Point mutations in a minibinder against ribonuclease P protein

The target was the protein component of ribonuclease P from Gammaproteobacteria.

Target sequence: MPRAVSASPRKPFGFPRDHRLLKPDEFRAVFRTGQRVHNRHWMLVVAPGVTGSPARLGLAVSKKCAKRAVDRNRIKRVTRDWFRHAGLQGVDIVVTGKRGVADLSKPELRDSLKRLQRRLGSS

Starting binder sequence: MSESEDELFSALLNQYFNEAMEEYMRKRRAAGGPKPSPEEVERMLDRVAERAQDKLEEYLRSQ

Structure prediction before any mutation:
């Protein structure tokens, strides 16, 4: 599969497959072994990933936390954008919203994730 | 809400995620189908989250 190529670019600043948790067993492992970092609107579960590899993200956004699909998609986009710029490595993270998370604006969602990120020991 | 209550509810939610994941894996294995696609996994996670939050809300109603 040839890619549109400008002199072998590094992965674009996006959400490629090697930055995603894609298998049910991977999510199960994170929920079983991960450390919880949480506030009123979010729960992040963080487990060791493959040392030296990019961090991987899984998103679990239910209709209970966001009734409308547009809100669930907005929450997922904000979370992916945050993750893309978080600079995390060697961890597997599942992000889920709690009741009321859809009431937050885009800046509020981002700020809440940044505050939780600081509790993970990285910027 | 107090930090202790938030920790309890987050721990319960995590436990309910584990239970919902096990339910899914058991049903998937019994059905004997092919490995789920990435799209299927994304849908599964949203449903697992919904079920886990249903369980948490049910617990809270009983308090």
């Amino acid at each position: 599969m040839p890619r549109a190529v400008s002199a072998s670019p590094r992965k674009p600043f996006g959400f490629p497959r090697d930055h995603r948790l894609l298998k049910p067993d991977e999510f199960r492992a994170v929920f079983r072994t991960g450390q919880r970092v949480h506030n009123r609107h979010w729960m992040l579960v963080v487990a060791p990933g493959v040392t030296g590899s990019p961090a991987r993200l899984g998103l679990a956004v239910s209709k209970k936390c966001a009734k409308r699909a547009v809100d669930r998609n907005r929450i997922k986009r904000v979370t992916r954008d945050w993750f893309r710029h978080a600079g995390l490595q060697g961890v597997d993270i599942v992000v889920t919203g709690k009741r009321g998370v859809a009431d937050l604006s885009k800046p509020e969602l981002r700020d809440s994730l940044k505050r939780l990120q600081r509790r993970l020991g990285s910027s | 809400m107090s930090e202790s209550e938030d920790e309890l509810f987050s721990a319960l939610l995590n436990q309910y995620f584990n239970e919902a994941m096990e339910e899914y894996m058991r049903k998937r294995r019994a059905a004997g189908g092919p490995k789920p696609s990435p799209e299927e996994v994304e849908r599964m996670l949203d449903r697992v989250a919904e079920r886990a939050q249903d369980k948490l809300e049910e617990y809270l109603r009983s308090q």

All structures and binding effects described here were computed rather than measured.

The first step applied Glu50Ala to the starting design, the initial template. Glu50, on the binder's second helix, only grazed target Ser62, Lys63 and Lys64. With this mutation, the binder was predicted to be a looser partner, and it was dropped. Alanine still brushed Ser62 and Lys64, while binder Glu57 switched its salt bridge from target Lys64 to Arg99. Alanine may have offered these lysines too little, having neither charge nor much surface.

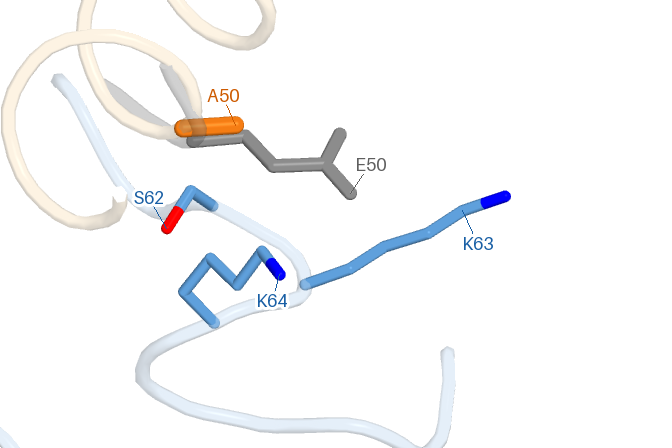
Glu50Ala beside target Ser62, Lys63 and Lys64, with the old side chain gray, the new one orange and target residues blue. The close-ups each come from a single predicted structure, whose polar contacts are dashed; the description keeps to bonds found in a majority of the models.

Next came Phe17Trp on the first helix, where the phenylalanine lay against target Phe31, Met43, Ala60 and Thr96. The variant was computed to be a worse binder than the template. Tryptophan kept only the Phe31 contact, and binder Ala49 lost touch with Ala60, suggesting that the larger ring did not fit this mostly hydrophobic patch.

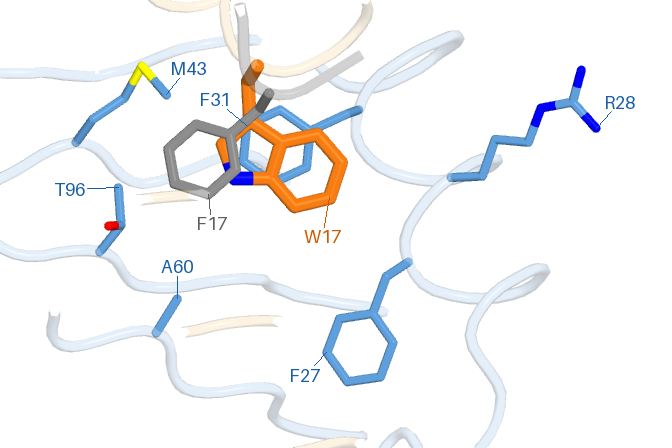
Phe17Trp among target Phe31, Met43, Ala60 and Thr96.

Asn18Tyr changed the neighboring binder residue, which touched only target Phe31. Next to the template, this variant was predicted to bind better, and it became the new template. Tyrosine reached target Arg28 and Arg32 as well as Phe31, and binder Met21 gained contact with target Phe27. The ring probably gave the flanking arginines a broad face to rest against.

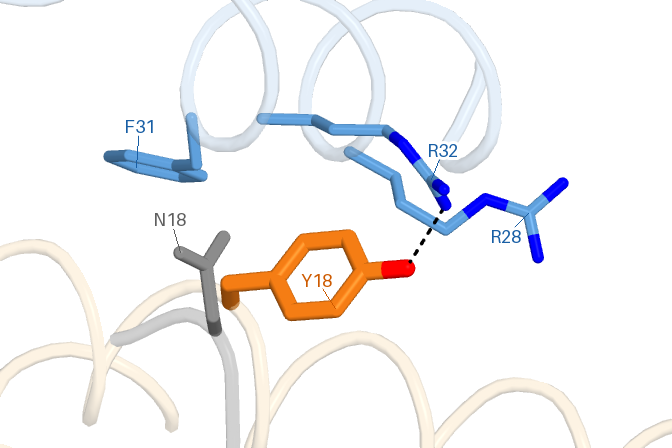
Asn18Tyr with target Arg28, Phe31 and Arg32.

Asn14Tyr/Glu42Gln altered both helices. Asn14 had hydrogen-bonded to the backbone of target Phe31 and touched Arg36, while Glu42 formed salt bridges with target Lys76 and Arg80. In the model, the pair left binding about the same, and it was not kept. Tyr14 added a backbone hydrogen bond to target Gly34 and packing against Phe31, Met43 and Val45. Gln42 traded both bridges for a hydrogen bond to the backbone of target Leu59, so gains and losses may have canceled.

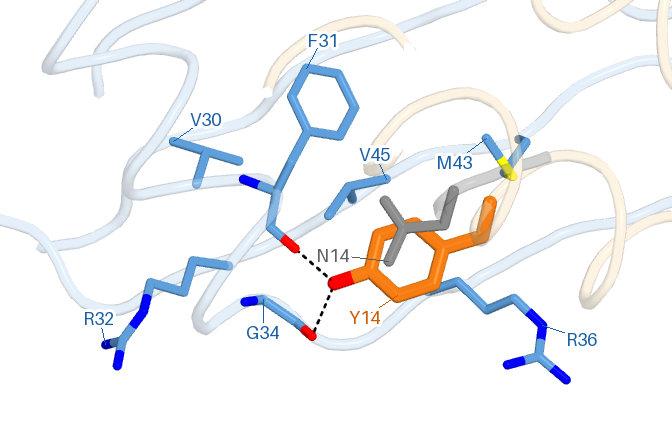
Asn14Tyr with target Phe31, Gly34, Arg36, Met43 and Val45.

Phe17Arg replaced the ring that sat against target Phe31, Met43, Ala60 and Thr96. The mutation made the binder a far looser predicted partner, and the template stood. The variant could not be placed reliably on the target, plausibly because burying a charge in a nonpolar patch is costly, especially on so basic a protein.

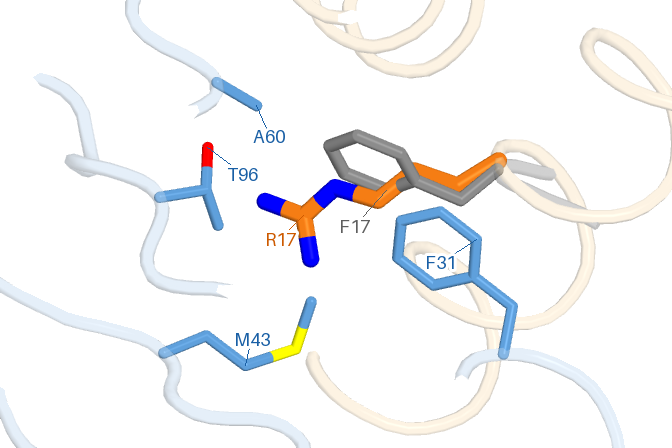
Phe17Arg laid onto the template's pose, with target Phe31, Met43, Ala60 and Thr96.

The following step was Met25Ile/Glu57Asp. Met25, late in the first helix, touched target Pro24, Asp25 and Arg28; Glu57, late in the second, paired with target Lys64 and Arg99. The variant was a better predicted binder than the template and replaced it. Ile25 held on to Pro24 and Arg28, and Asp57 kept only the Arg99 bridge. Elsewhere, binder Met44 met target Phe27 and binder Glu50 settled against Lys64. The shorter side chains may have allowed closer seating, though neither mutation was tested alone.

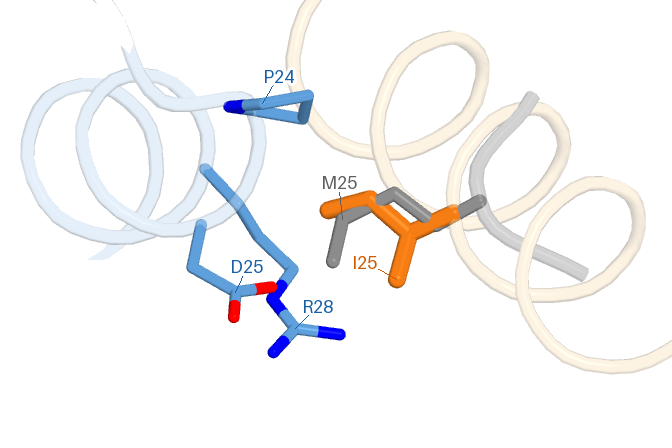
Met25Ile beside target Pro24, Asp25 and Arg28.

Ile25Tyr/Asp46Glu changed the new isoleucine, resting on target Pro24 and Arg28, and a second-helix aspartate that bonded to the backbone of target Val61 and paired with Lys76. Compared with the template, the variant bound far worse in the prediction and was discarded. Tyr25 kept both contacts, while Glu46 retained the salt bridge but lost the backbone hydrogen bond. The longer acid may have spoiled that bond's geometry, although the tyrosine's bulk could also have mattered.

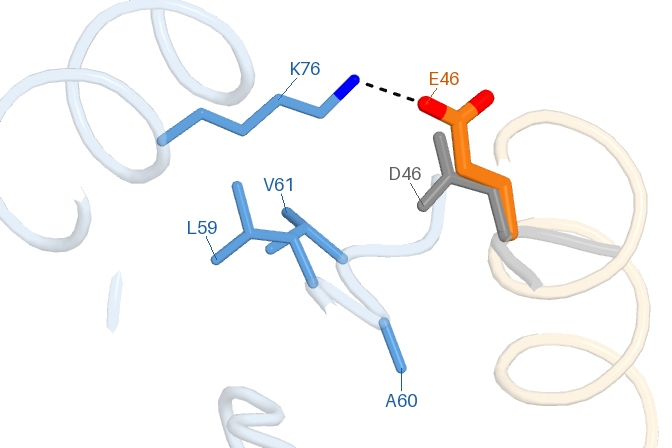
Asp46Glu with target Leu59, Ala60, Val61 and Lys76.

In Asn14Gln/Glu50Ile, the outgoing asparagine had bonded to the backbone of target Phe31 and touched Arg36 and Met43, and the glutamate had leaned on target Lys64. In the model, these mutations appeared to improve binding, and both were carried forward. Gln14 kept the old contacts, added hydrogen bonds to target Arg36 and the Gly34 backbone, and reached Val45. Ile50 lay along target Lys63 and Lys64. Longer polar reach, packing against the lysines' hydrocarbon stems, or both could explain the gain.

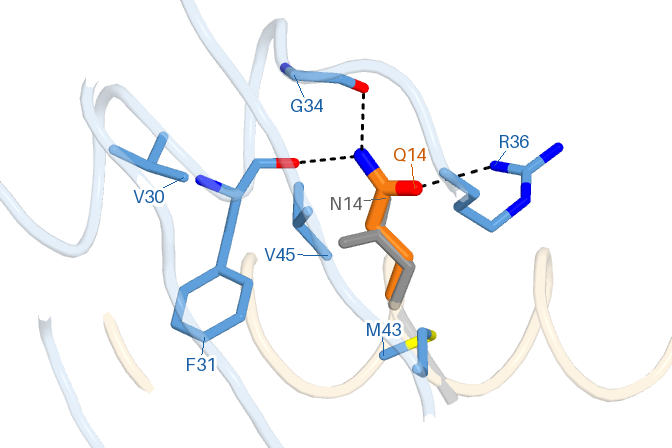
Asn14Gln with target Phe31, Gly34, Arg36, Met43 and Val45.

Ser37Thr fell in the binder's connecting loop, where serine had no lasting contact with the target. With threonine built in, the binder was predicted to be an essentially unchanged partner, and serine stayed. Threonine made no stable contact either, which likely explains the indifference.

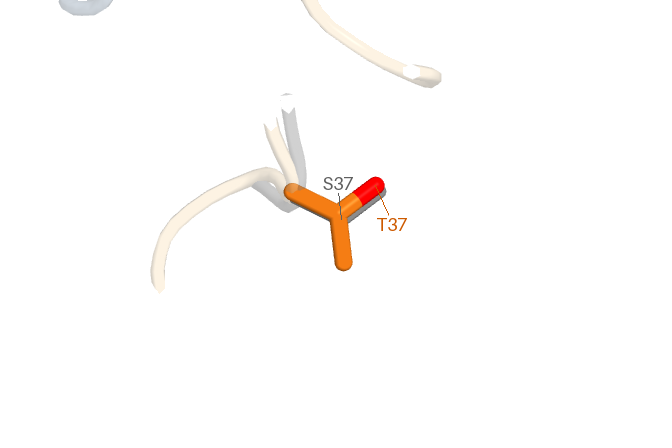
Ser37Thr, with no target residue near enough to draw.

Asp6Glu lengthened an acid early in the first helix that hydrogen-bonded to target His38 and paired with Lys98. The variant was computed to be about as good a binder as the template and was not adopted. Glutamate kept the Lys98 bridge, rested against His38 and bonded instead to the backbone of target Arg40, apparently an even exchange.

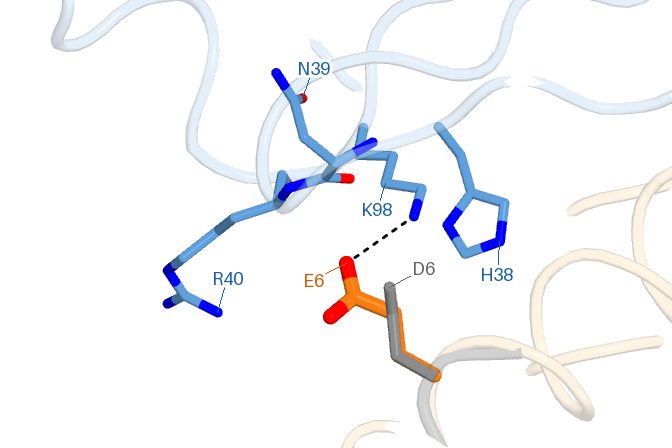
Asp6Glu near target His38, Asn39, Arg40 and Lys98.

Glu7Gln/Gln14Ala came next. Glu7 had a salt bridge to target Arg36 and a hydrogen bond to His38, and Gln14 bonded to Arg36 and the target backbone at Phe31 and Gly34. Relative to the template, predicted binding was worse, so neither mutation stayed. Gln7 only skimmed its former partners, and Ala14 touched target Arg36 and Met43 without any hydrogen bonds. Losing this polar network was the likely cause, though the two mutations were not separated.

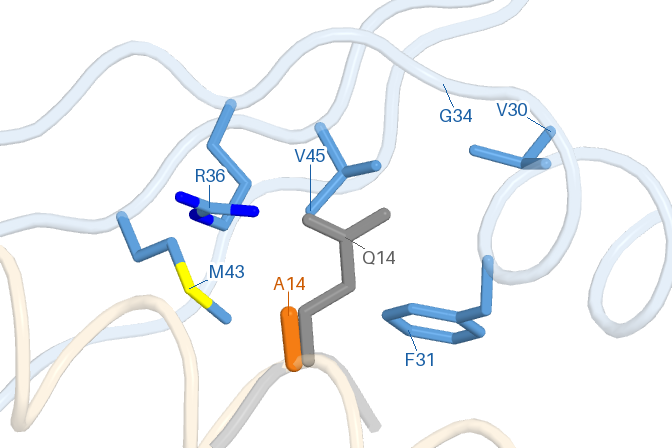
Gln14Ala with target Phe31, Gly34, Arg36, Met43 and Val45.

Glu7Asp/Phe17Gln changed the same glutamate, facing target Arg36 and His38, along with the ring on target Phe31, Met43, Ala60 and Thr96. In the model, the pair left the binder far worse at binding, and it was rejected. No dependable arrangement of the complex emerged. This echoed Phe17Arg and would fit a need for a nonpolar residue at 17, although a contribution from Asp7 could not be excluded.

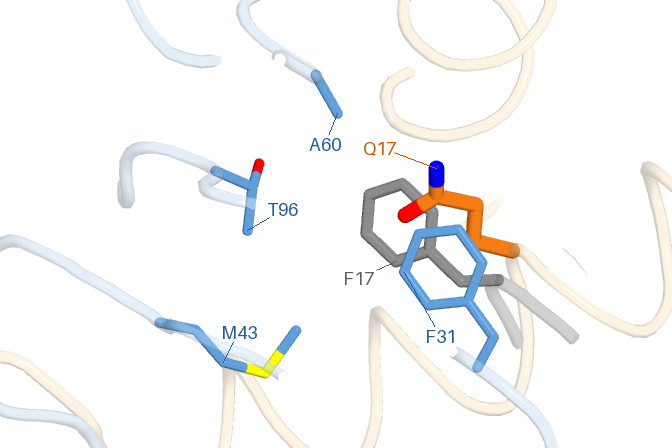
Phe17Gln laid onto the template's pose, with target Phe31, Met43, Ala60 and Thr96.

Glu7Arg then reversed the charge of the residue bonded to target Arg36 and His38. The resulting binder was predicted to hold the target about as tightly, and the template was retained. Arginine lay against His38 with neither polar bond, and binder Asp6 also lost its hydrogen bond to His38. These bonds were perhaps worth little because water competes for them at the interface's edge.

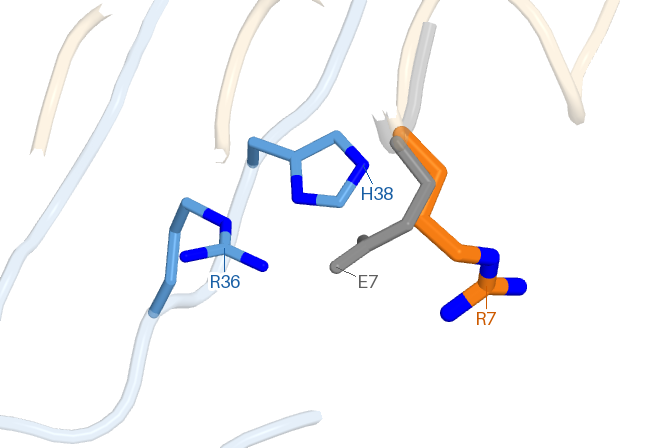
Glu7Arg beside target Arg36 and His38.

Asp54Ser replaced a second-helix acid paired with target Lys64. The variant was about the template's equal in predicted binding and was not carried forward. Serine scarcely reached Lys64, but binder Asp57 picked up a salt bridge to it, which may have compensated.

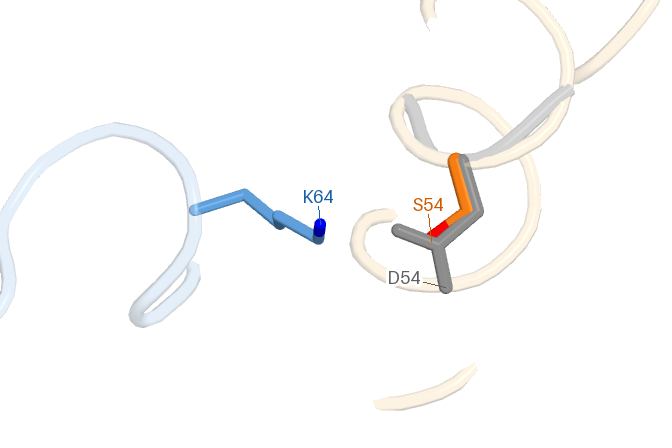
Asp54Ser beside target Lys64.

Leu13Asn/Tyr18Ile changed a first-helix leucine touching target Met43 and the tyrosine spanning target Arg28, Phe31 and Arg32. Against the template, the variant was predicted to bind worse and was set aside. Asn13 still touched Met43, but Ile18 lost Arg28. Binder Glu22 shifted its salt bridge from Arg28 to Arg32, and binder Asp6 lost its bonds to target His38 and Lys98. Either the missing ring or a polar group beside methionine could have been responsible.

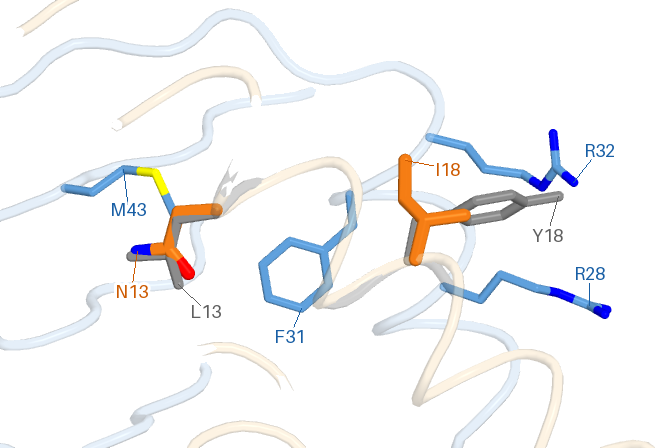
Leu13Asn/Tyr18Ile with target Arg28, Phe31, Arg32 and Met43.

Leu13Trp/Glu42Leu replaced the leucine on target Met43 and a glutamate that by then had no persistent target contact. In the model, binding appeared far worse, and the template remained. The variant had no trustworthy placement, so contacts could not explain the result. Tryptophan may have crowded the patch beside binder Phe17, but Leu42 was not ruled out.

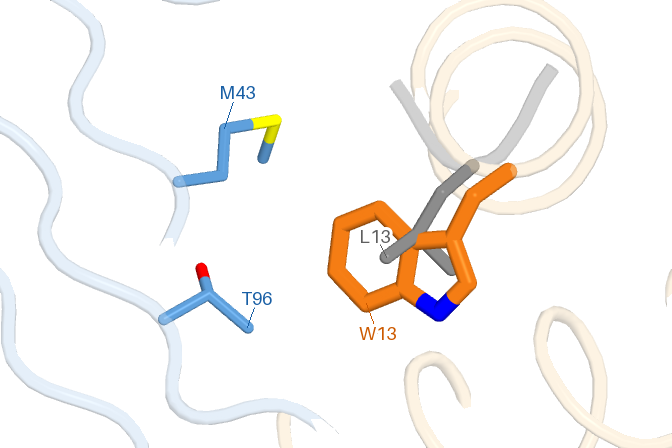
Leu13Trp near target Met43 and Thr96.

The best design carried Asn14Gln/Asn18Tyr/Met25Ile/Glu50Ile/Glu57Asp. It was predicted to bind far better than the start, with a confidently modelled interface.

Final binder sequence: MSESEDELFSALLQQYFYEAMEEYIRKRRAAGGPKPSPEEVERMLDRVAIRAQDKLDEYLRSQ

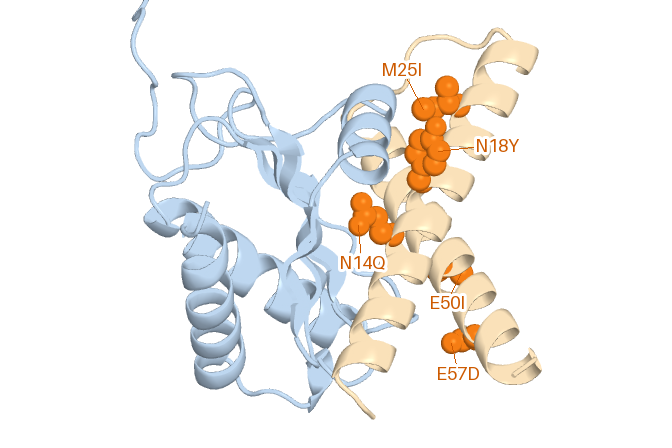
The final complex, with the target pale blue, the binder pale orange and the mutated side chains as orange spheres.

Overall, the predictions favored a hydrophobic center, with binder Phe17 on target Phe31, Met43, Ala60 and Thr96, and binder Leu13 alongside. They also favored tyrosine at 18, across target Arg28, Phe31 and Arg32, the only gain traced to a single mutation. The other preferences emerged in pairs: glutamine at 14 bonding to the target backbone together with isoleucine at 50 along target Lys63 and Lys64, and isoleucine at 25 on target Pro24 together with aspartate at 57 facing target Arg99. Binder positions 6, 7, 37 and 54 tolerated the single mutations tried, so a lost salt bridge was not always costly.

The predictions disfavored a larger or positively charged residue at 17 and alanine at 50. They also went against every paired change that put glutamine at 17, replaced Leu13, stripped the hydrogen bonds from position 14, or lengthened Asp46 while enlarging position 25.